The target is an IrrE N-terminal-like domain-containing protein from Oscillospiraceae. Its site combines an exposed β-strand edge with neighbouring strands, loops and helices.

Target sequence: MPGPEAIRGRQSLYRRVDEIRSQLPAGDLLYTAQTLIPVYFHPFDGRCLGAMIMGEDCILVNSSYPRTAQRFSLAHEMIHLFLHIRPHAPRGRWDEWQANEGAAQLLVPYQSFLPEVARRRILYTQDRPALERLLAKRYGVSPTVIRNRFSDLRAPLENHLAGCPLEQVFAPCGRALRPAGGNIDIFR

The starting design is a 68-residue minibinder: MSRDYIDAPLPFLNADGEPNGTVYARLVDGRIEIEMRTNPDVSDEEIRAAFEEVVRVFRERVLAPREQ

Backbone model:
Amino acid sequence: MPGPEAIRGRQSLYRRVDEIRSQLPAGDLLYTAQTLIPVYFHPFDGRCLGAMIMGEDCILVNSSYPRTAQRFSLAHEMIHLFLHIRPHAPRGRWDEWQANEGAAQLLVPYQSFLPEVARRRILYTQDRPALERLLAKRYGVSPTVIRNRFSDLRAPLENHLAGCPLEQVFAPCGRALRPAGGNIDIFR
Amino acid sequence: MSRDYIDAPLPFLNADGEPNGTVYARLVDGRIEIEMRTNPDVSDEEIRAAFEEVVRVFRERVLAPREQ
């Protein structure tokens, strides 16, 4: 049997993360993650947000911080737990990128985010910071997380706003780029 | 009872209070090793203090109850 799909970029990462999401009941990750793994909330001094203890399948979350920070930290550590446990092996050079991008997909899945932005296109074009605050509240994350989602999903969002269905947002939807001499970025 | 090998990614906030990166630390033969640093404004002293607290909490909240 072939193993799990290799992560080769954003799309394959998101497919792996969507599989993790499918194992969770609906609701706030701060409460639902405990259905899959032991999560311990504890107030830590200083700037550490928590920890994932390798080989023990448990996550510590620093409860001294706002719930948005706790939620993102928990999601980040869950990506390590599900995708990066390699006992006695070196850490992968892309592990932290995957953990951050995966946490963002876990908490703010593009399949929900892109339609939410499209539904609020006027606000998106006229007052982006207001939209960022609105969506941050809706998803229970910081405005910085939403700002990063806009940056990370810029091309898929442009495709979706141009009418591309969600199943095709990571591929050209409208007119294809012209051959060699007419290179047009249709995602701008 | 204590465990001689503990390995954990530790996410940190930067000086501005935003999530910035993760530091990897581990306990090997009674010594703390810092394997990777992804946030340059977090000192080794800060990392060691955080990891010591993580180990203490893990031993008190997770390991000790399992052994009773």
């Amino acid at each position: 049997m072939p193993g799990p799909e290799a992560i080769r970029g954003r799309q394959s990462l998101y497919r792996r993360v969507d599989e993790i999401r499918s194992q969770l009941p609906a609701g706030d990750l701060l409460y639902t993650a405990q259905t899959l793994i032991p999560v311990y909330f504890h107030p830590f001094d200083g700037r550490c947000l928590g920890a994932m203890i390798m080989g023990e399948d448990c996550i510590l979350v620093n409860s001294s911080y706002p719930r948005t920070a706790q939620r993102f930290s928990l999601a980040h550590e869950m990506i390590h737990l599900f995708l990066h446990i390699r006992p006695h092996a070196p850490r992968g050079r892309w592990d932290e990128w995957q953990a951050n991008e995966g946490a963002a997909q876990l908490l703010v899945p593009y399949q929900s985010f892109l339609p939410e932005v499209a539904r609020r296109r006027i606000l998106y074009t006229q007052d982006r910071p207001a939209l960022e605050r609105l969506l941050a509240k809706r998803y229970g994350v910081s405005p910085t997380v939403i700002r990063n989602r806009f940056s990370d999903l810029r091309a898929p969002l442009e495709n979706h706003l141009a009418g591309c269905p969600l199943e095709q947002v990571f591929a050209p939807c409208g007119r294809a780029l012209r051959p060699a001499g007419g290179n047009i970025d249709i995602f701008r | 009872m204590s465990r001689d090998y503990i390995d954990a990614p530790l996410p940190f906030l930067n000086a501005d209070g935003e999530p910035n990166g993760t530091v990897y630390a581990r306990l090997v033969d009674g010594r703390i090793e810092i394997e990777m640093r992804t946030n340059p404004d977090v000192s080794d002293e800060e990392i060691r203090a955080a990891f010591e607290e993580v180990v203490r909490v893990f031993r008190e909240r997770v390991l000790a109850p399992r052994e009773q």

The binder's first strand and the loop after it form backbone hydrogen bonds along the target from Arg47 to Met54. The binder's helix covers target Tyr40, His42 and Phe44, while its other strands reach target Arg91 and Glu96. All structures and binding effects described here are computed predictions, not measurements.

Under Pro9Val, the interface is predicted to become far stronger. In the binder's first strand, proline hydrogen-bonds to the backbone of target Met52 and rests against target Met52, Met54 and His80. Valine keeps that bond and the Met52 and His80 contacts, while binder Glu53 gains a hydrogen bond to target His42. Valine favors extended conformations and has the backbone NH that proline lacks, so it probably suits strand pairing better. This mutant becomes the parent sequence, the best design so far, against which later changes are judged.

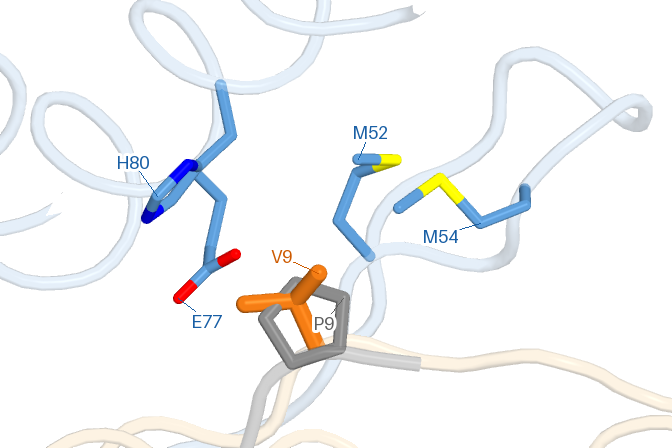
Pro9Val near target Met52, Met54 and His80, with the old side chain gray, the new one orange and target residues blue. In every panel, a dashed line is a polar contact in that particular model; the text goes by what most predictions agree on, which may be fewer bonds.

Carrying Pro19Glu, the binder is expected to bind like the parent sequence. This loop proline touches target Leu49 and Phe72, whereas glutamate retains only Phe72. The Leu49 contact therefore seems to contribute little from this position, and the change is not kept.

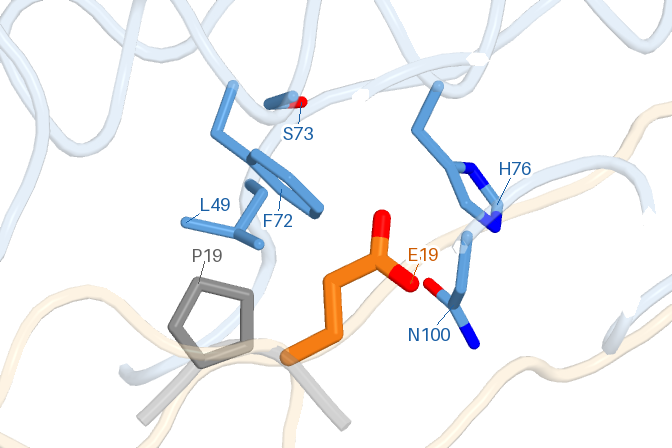
Pro19Glu beside target Leu49, Phe72 and His76.

Ala15Gly on the binder leaves predicted binding about level with the parent sequence. Either loop residue only grazes target Arg47, so removing the methyl group sacrifices little contact. The salt bridge from binder Glu35 to target Arg91 disappears without evident cost. Alanine stays.

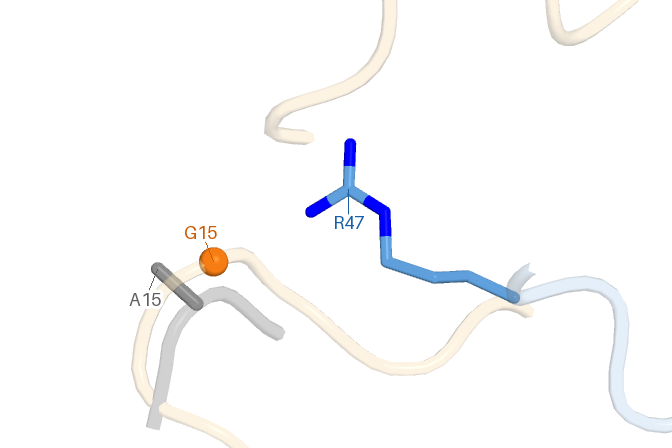
Ala15Gly with target Arg47.

For Glu53Arg+Val62Ser, computed binding is far lower. In the parent helix, Glu53 lies against target Phe44 and hydrogen-bonds to target His42 and the Asp45 backbone, while binder Val62 meets target Tyr40. The mutant cannot be placed reliably on the target. Arginine might seem a better neighbour for acidic Asp45, but it could forfeit the hydrogen bonds, and serine offers less nonpolar surface. Either change could be responsible, and both are discarded.

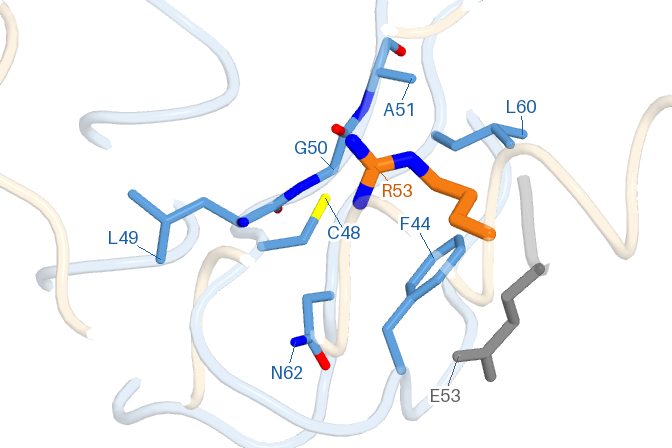
Glu53Arg, superimposed on the earlier design's pose, near target Phe44, Cys48 and Leu60.

Under Val42Ser, the modelled interface becomes far weaker. This binder loop valine makes only glancing contact with target Arg47, yet the serine mutant has no dependable bound arrangement. The contacts do not explain so large a loss, though valine may help shape the binder's own loop. It is retained.

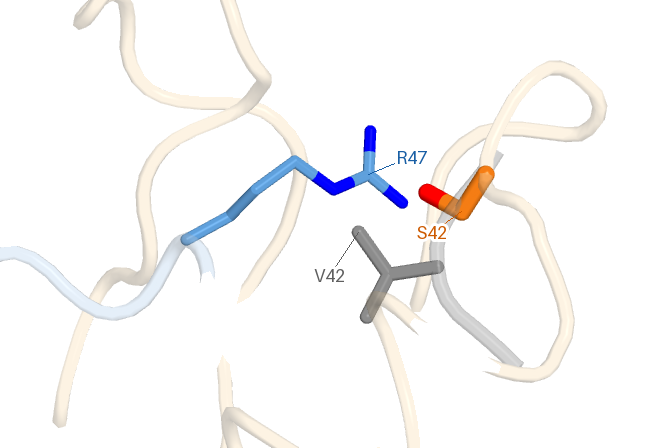
Val42Ser, superimposed on the earlier design's pose, beside target Arg47.

Carrying Ala8Val, the binder is predicted to bind far worse than the parent sequence. Alanine in the first strand sits against target Ile53, whereas valine only brushes target Cys48, Gly50 and Ala51. Binder Val9 also loses target His80, and binder Pro19 loses target Phe72. The branched side chain may disturb how the strand seats, and alanine stays.

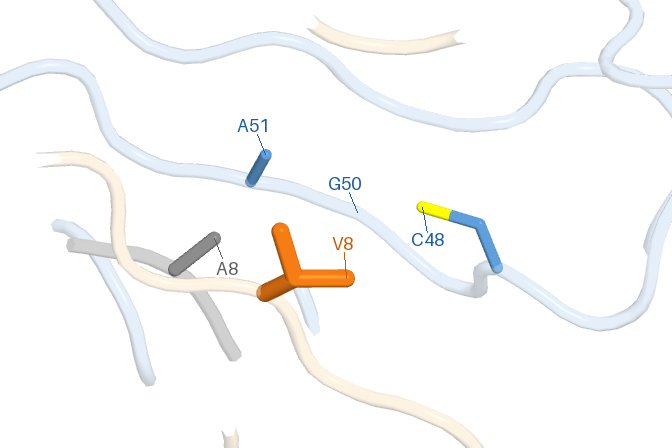
Ala8Val near target Cys48, Gly50 and Ala51, with the old binder superimposed on the new pose.

Leu10Glu+Glu53Pro on the binder sends predicted binding far below that of the parent sequence. Binder Leu10 normally covers target Cys48 from the first strand, and binder Glu53 engages target His42, Phe44 and Asp45. No convincing complex emerges for the mutant. A charge at a nonpolar contact and a proline within a helix are both plausible causes, and neither is carried forward.

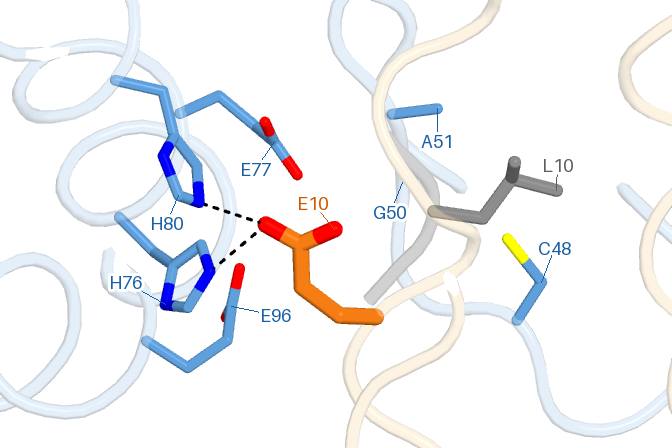
Leu10Glu with target Cys48, Gly50, Ala51 and Glu77.

For Pro11Gln+Thr38Gln, predicted binding is higher. Binder Pro11 pairs with the backbone of target Leu49 and touches target Gly50 and Glu77. Glutamine pairs with both Leu49 and Gly50, lies against target His76 and hydrogen-bonds to target Ser73. In the binder's third strand, Gln38 settles against target Glu96, which threonine hardly reaches. Fuller strand pairing is a likely contributor, although the two effects cannot be separated. Both changes enter the parent sequence.

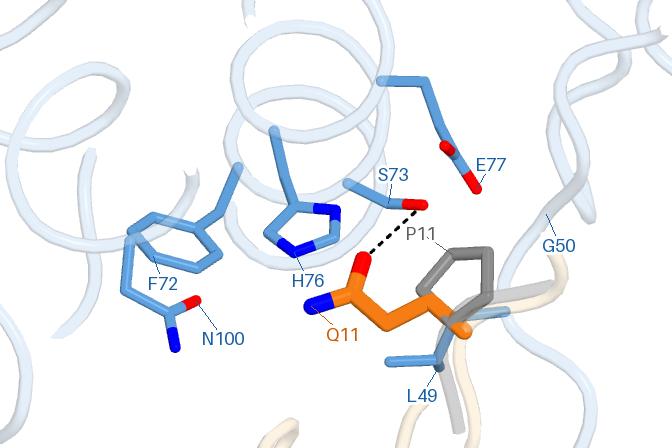
Pro11Gln among target Leu49, Gly50, Ser73 and His76.

Under Leu10Lys, the interface is expected to become far weaker. Lysine still touches target Cys48, but binder Val9 loses a contact with target Met54, and binder Gln11 trades its hydrogen bond to target Ser73 for bonds to His76 and Asn100. These shifts do not clearly account for the loss, which may reflect the cost of partly burying a charge. Leucine remains.

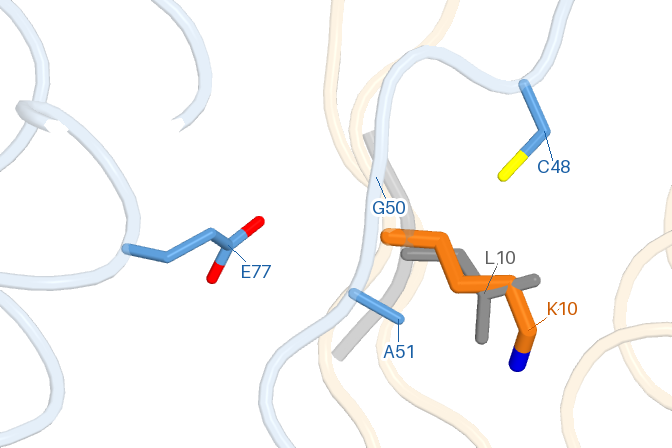
Leu10Lys near target Cys48, Gly50 and Ala51.

Carrying Leu13Val+Pro19Met, the binder is modelled to bind much like the parent sequence. In the binder loop, valine preserves leucine's backbone bond to target Arg47 and its contacts with target Leu49 and Tyr65, and also leans on Arg47. Methionine reaches target Leu49 and Ala69 as well as Phe72. Binder Val57 loses target Phe44, however, perhaps offsetting the added surface. Neither change is adopted.

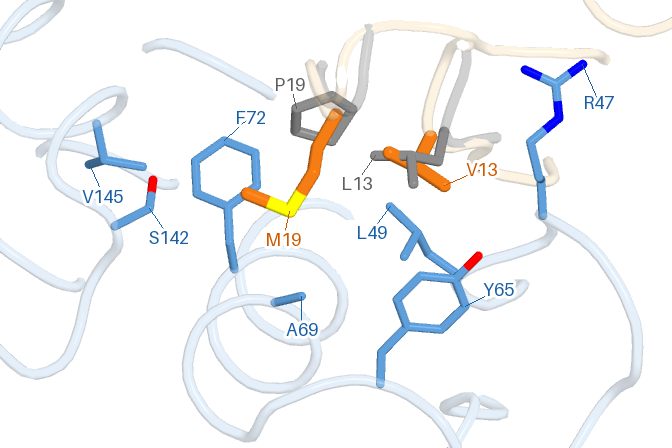
Leu13Val+Pro19Met with target Arg47, Leu49, Tyr65, Ala69 and Phe72.

Phe58Tyr on the binder leaves computed binding essentially flat. The helix phenylalanine lies against target Ile53, Glu56 and Cys58. Tyrosine keeps Ile53 and Cys58 and exchanges Glu56 for target Asp57, to which it hydrogen-bonds. The new bond may only repay the cost of removing water from the hydroxyl, and phenylalanine stays.

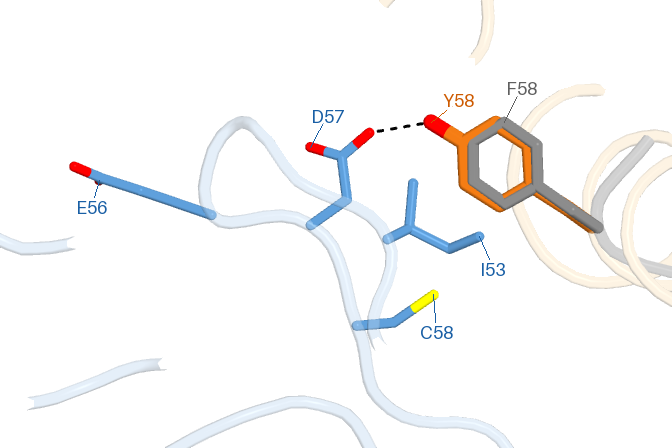
Phe58Tyr beside target Ile53, Glu56, Asp57 and Cys58.

For Leu10Tyr+Glu53Tyr, predicted binding is far lower. Binder Tyr10 touches target Ala51 in addition to Cys48. Binder Tyr53 keeps target Phe44 and hydrogen-bonds to target Asp45, but lacks glutamate's bond to His42. Binder Gln11, Val54 and Arg61 lose contacts with target Ser73, Leu60 and Tyr40, respectively, suggesting that one or both rings disturb the wider fit. The pair is discarded.

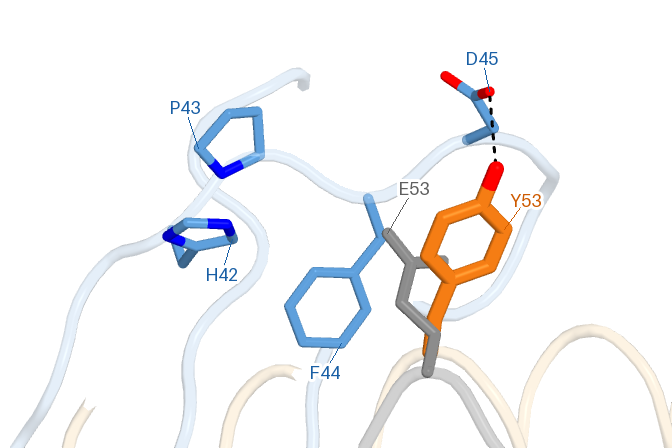
Glu53Tyr near target His42, Phe44 and Asp45.

Under Glu46Thr+Ala50Leu, the interface is predicted to become weaker. Both positions lie in the binder helix. Threonine gives up glutamate's salt bridge to target Arg47 and finds no lasting partner. Leucine meets target Cys48 as alanine does, but binder Leu10 loses its own contact there. The missing charge pair, crowding around Cys48, or both could explain the decline, and the parent sequence stands.

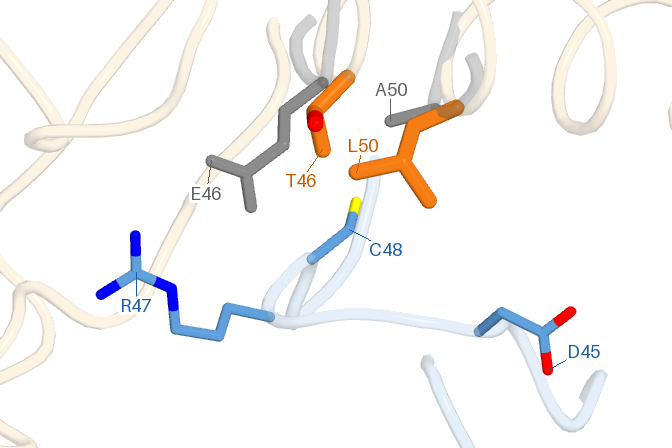
Glu46Thr+Ala50Leu with target Asp45, Arg47 and Cys48.

Carrying Glu53Lys+Val62Leu, the binder is expected to bind worse than the parent sequence. Lysine replaces a like-charge encounter with a salt bridge to target Asp45, and leucine maintains the contact with target Tyr40. However, glutamate's hydrogen bonds vanish, and binder Val54 and Val57 both lose target Phe44. Matching the charges apparently fails to compensate for a less well seated helix, whichever change causes it. Both are dropped.

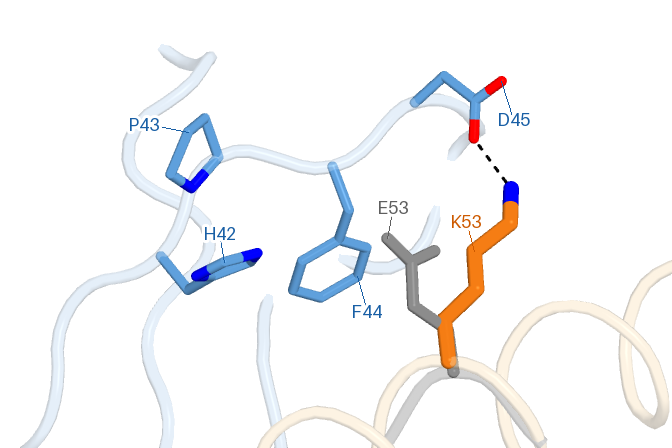
Glu53Lys near target His42, Phe44 and Asp45.

Glu18Gln+Gln38Glu on the binder keeps modelled binding about level. Loop residue Glu18 scarcely reaches target Thr144 in the parent sequence, and glutamine only skims target Thr144 and Asn148. At binder position 38, glutamate rests against target Glu96 as glutamine does. These positions seem tolerant of exchanging acid and amide, at least together, and the pair is not kept.

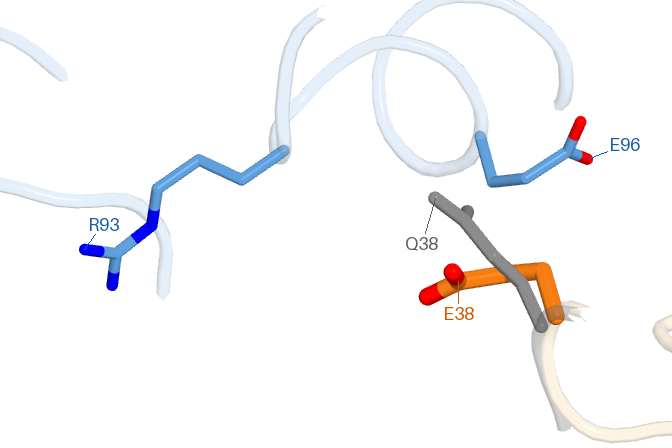
Gln38Glu beside target Arg93 and Glu96.

For Ala8Val+Asn14Ala, computed binding is lower. Binder Ala8 now makes only light contact with target Met52 and Ile53, and valine adds a similarly faint one with Ala51. In the binder loop, Ala14 loses asparagine's marginal contact with target Arg47. Binder Leu10 and Tyr24 also part from target Cys48 and Met54, respectively. Valine is the likelier cause, given its earlier effect alone, and neither change is retained.

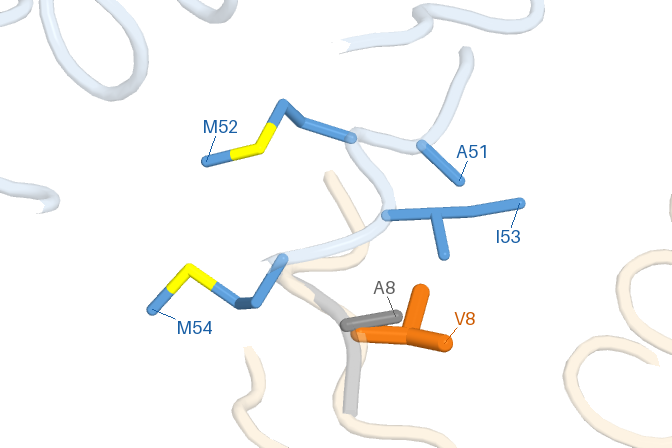
Ala8Val along target Ala51, Met52, Ile53 and Met54.

Under Pro19Met alone, the predicted interface becomes neither appreciably stronger nor weaker. Methionine again adds target Leu49 and Ala69 to proline's contact with Phe72, while binder Glu53 loses its bond to the target Asp45 backbone and binder Val57 loses target Phe44. Extra nonpolar contact here appears to bring no net benefit, so proline stays.

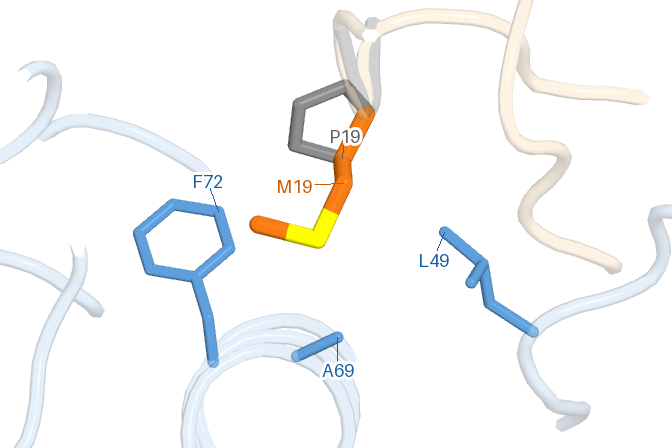
Pro19Met with target Leu49, Ala69 and Phe72.

Carrying Leu13Val alone, the binder is predicted to bind like the parent sequence. The backbone bond to target Arg47 and the contacts with target Leu49 and Tyr65 persist, with some added packing against Arg47. Either aliphatic side chain seems adequate, and leucine is kept.

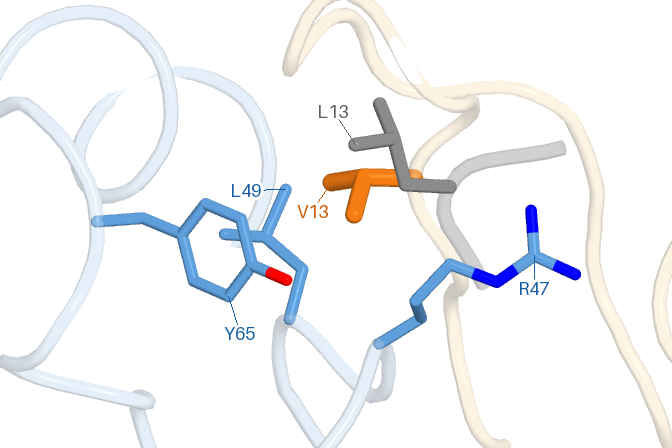
Leu13Val with target Arg47, Leu49 and Tyr65.

The best design overall carries Pro9Val+Pro11Gln+Thr38Gln. It is predicted to bind far better than the starting design, and its interface is modelled with confidence.

Final sequence: MSRDYIDAVLQFLNADGEPNGTVYARLVDGRIEIEMRQNPDVSDEEIRAAFEEVVRVFRERVLAPREQ

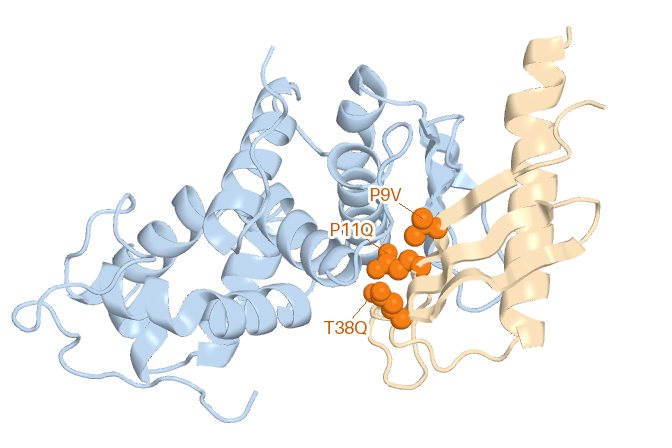
The final complex, with the target pale blue, the binder pale orange and side chains that differ from the start as orange spheres.

The predictions favor a binder that pairs its backbone with the target from Arg47 to Met54, through binder positions 7, 9, 11 and 13. Valine is strongly preferred to proline at 9. Glutamine at 11, reaching target Ser73 and His76, is favored in combination with glutamine at 38. Between the pairing residues, the models prefer a small alanine at 8 and a nonpolar leucine at 10, against target Cys48. Valine at 8 and lysine at 10 are best avoided, as is serine in place of binder Val42, despite that residue's slight contact.

On the binder helix, the favored arrangement has acidic Glu46 facing target Arg47, small Ala50 beside target Cys48, and Glu53 hydrogen-bonding to target His42, with valines at 54, 57 and 62 covering target Phe44 and Tyr40. Every mutant that replaces binder Glu53 has weaker predicted binding, although the evidence at 46, 50, 53 and 62 comes only from paired changes. There is more latitude at binder position 13 (leucine or valine), at 58 (phenylalanine or tyrosine) and at loop positions 15, 18 and 19, where the changes tried bring no clear predicted gain even when they add contacts.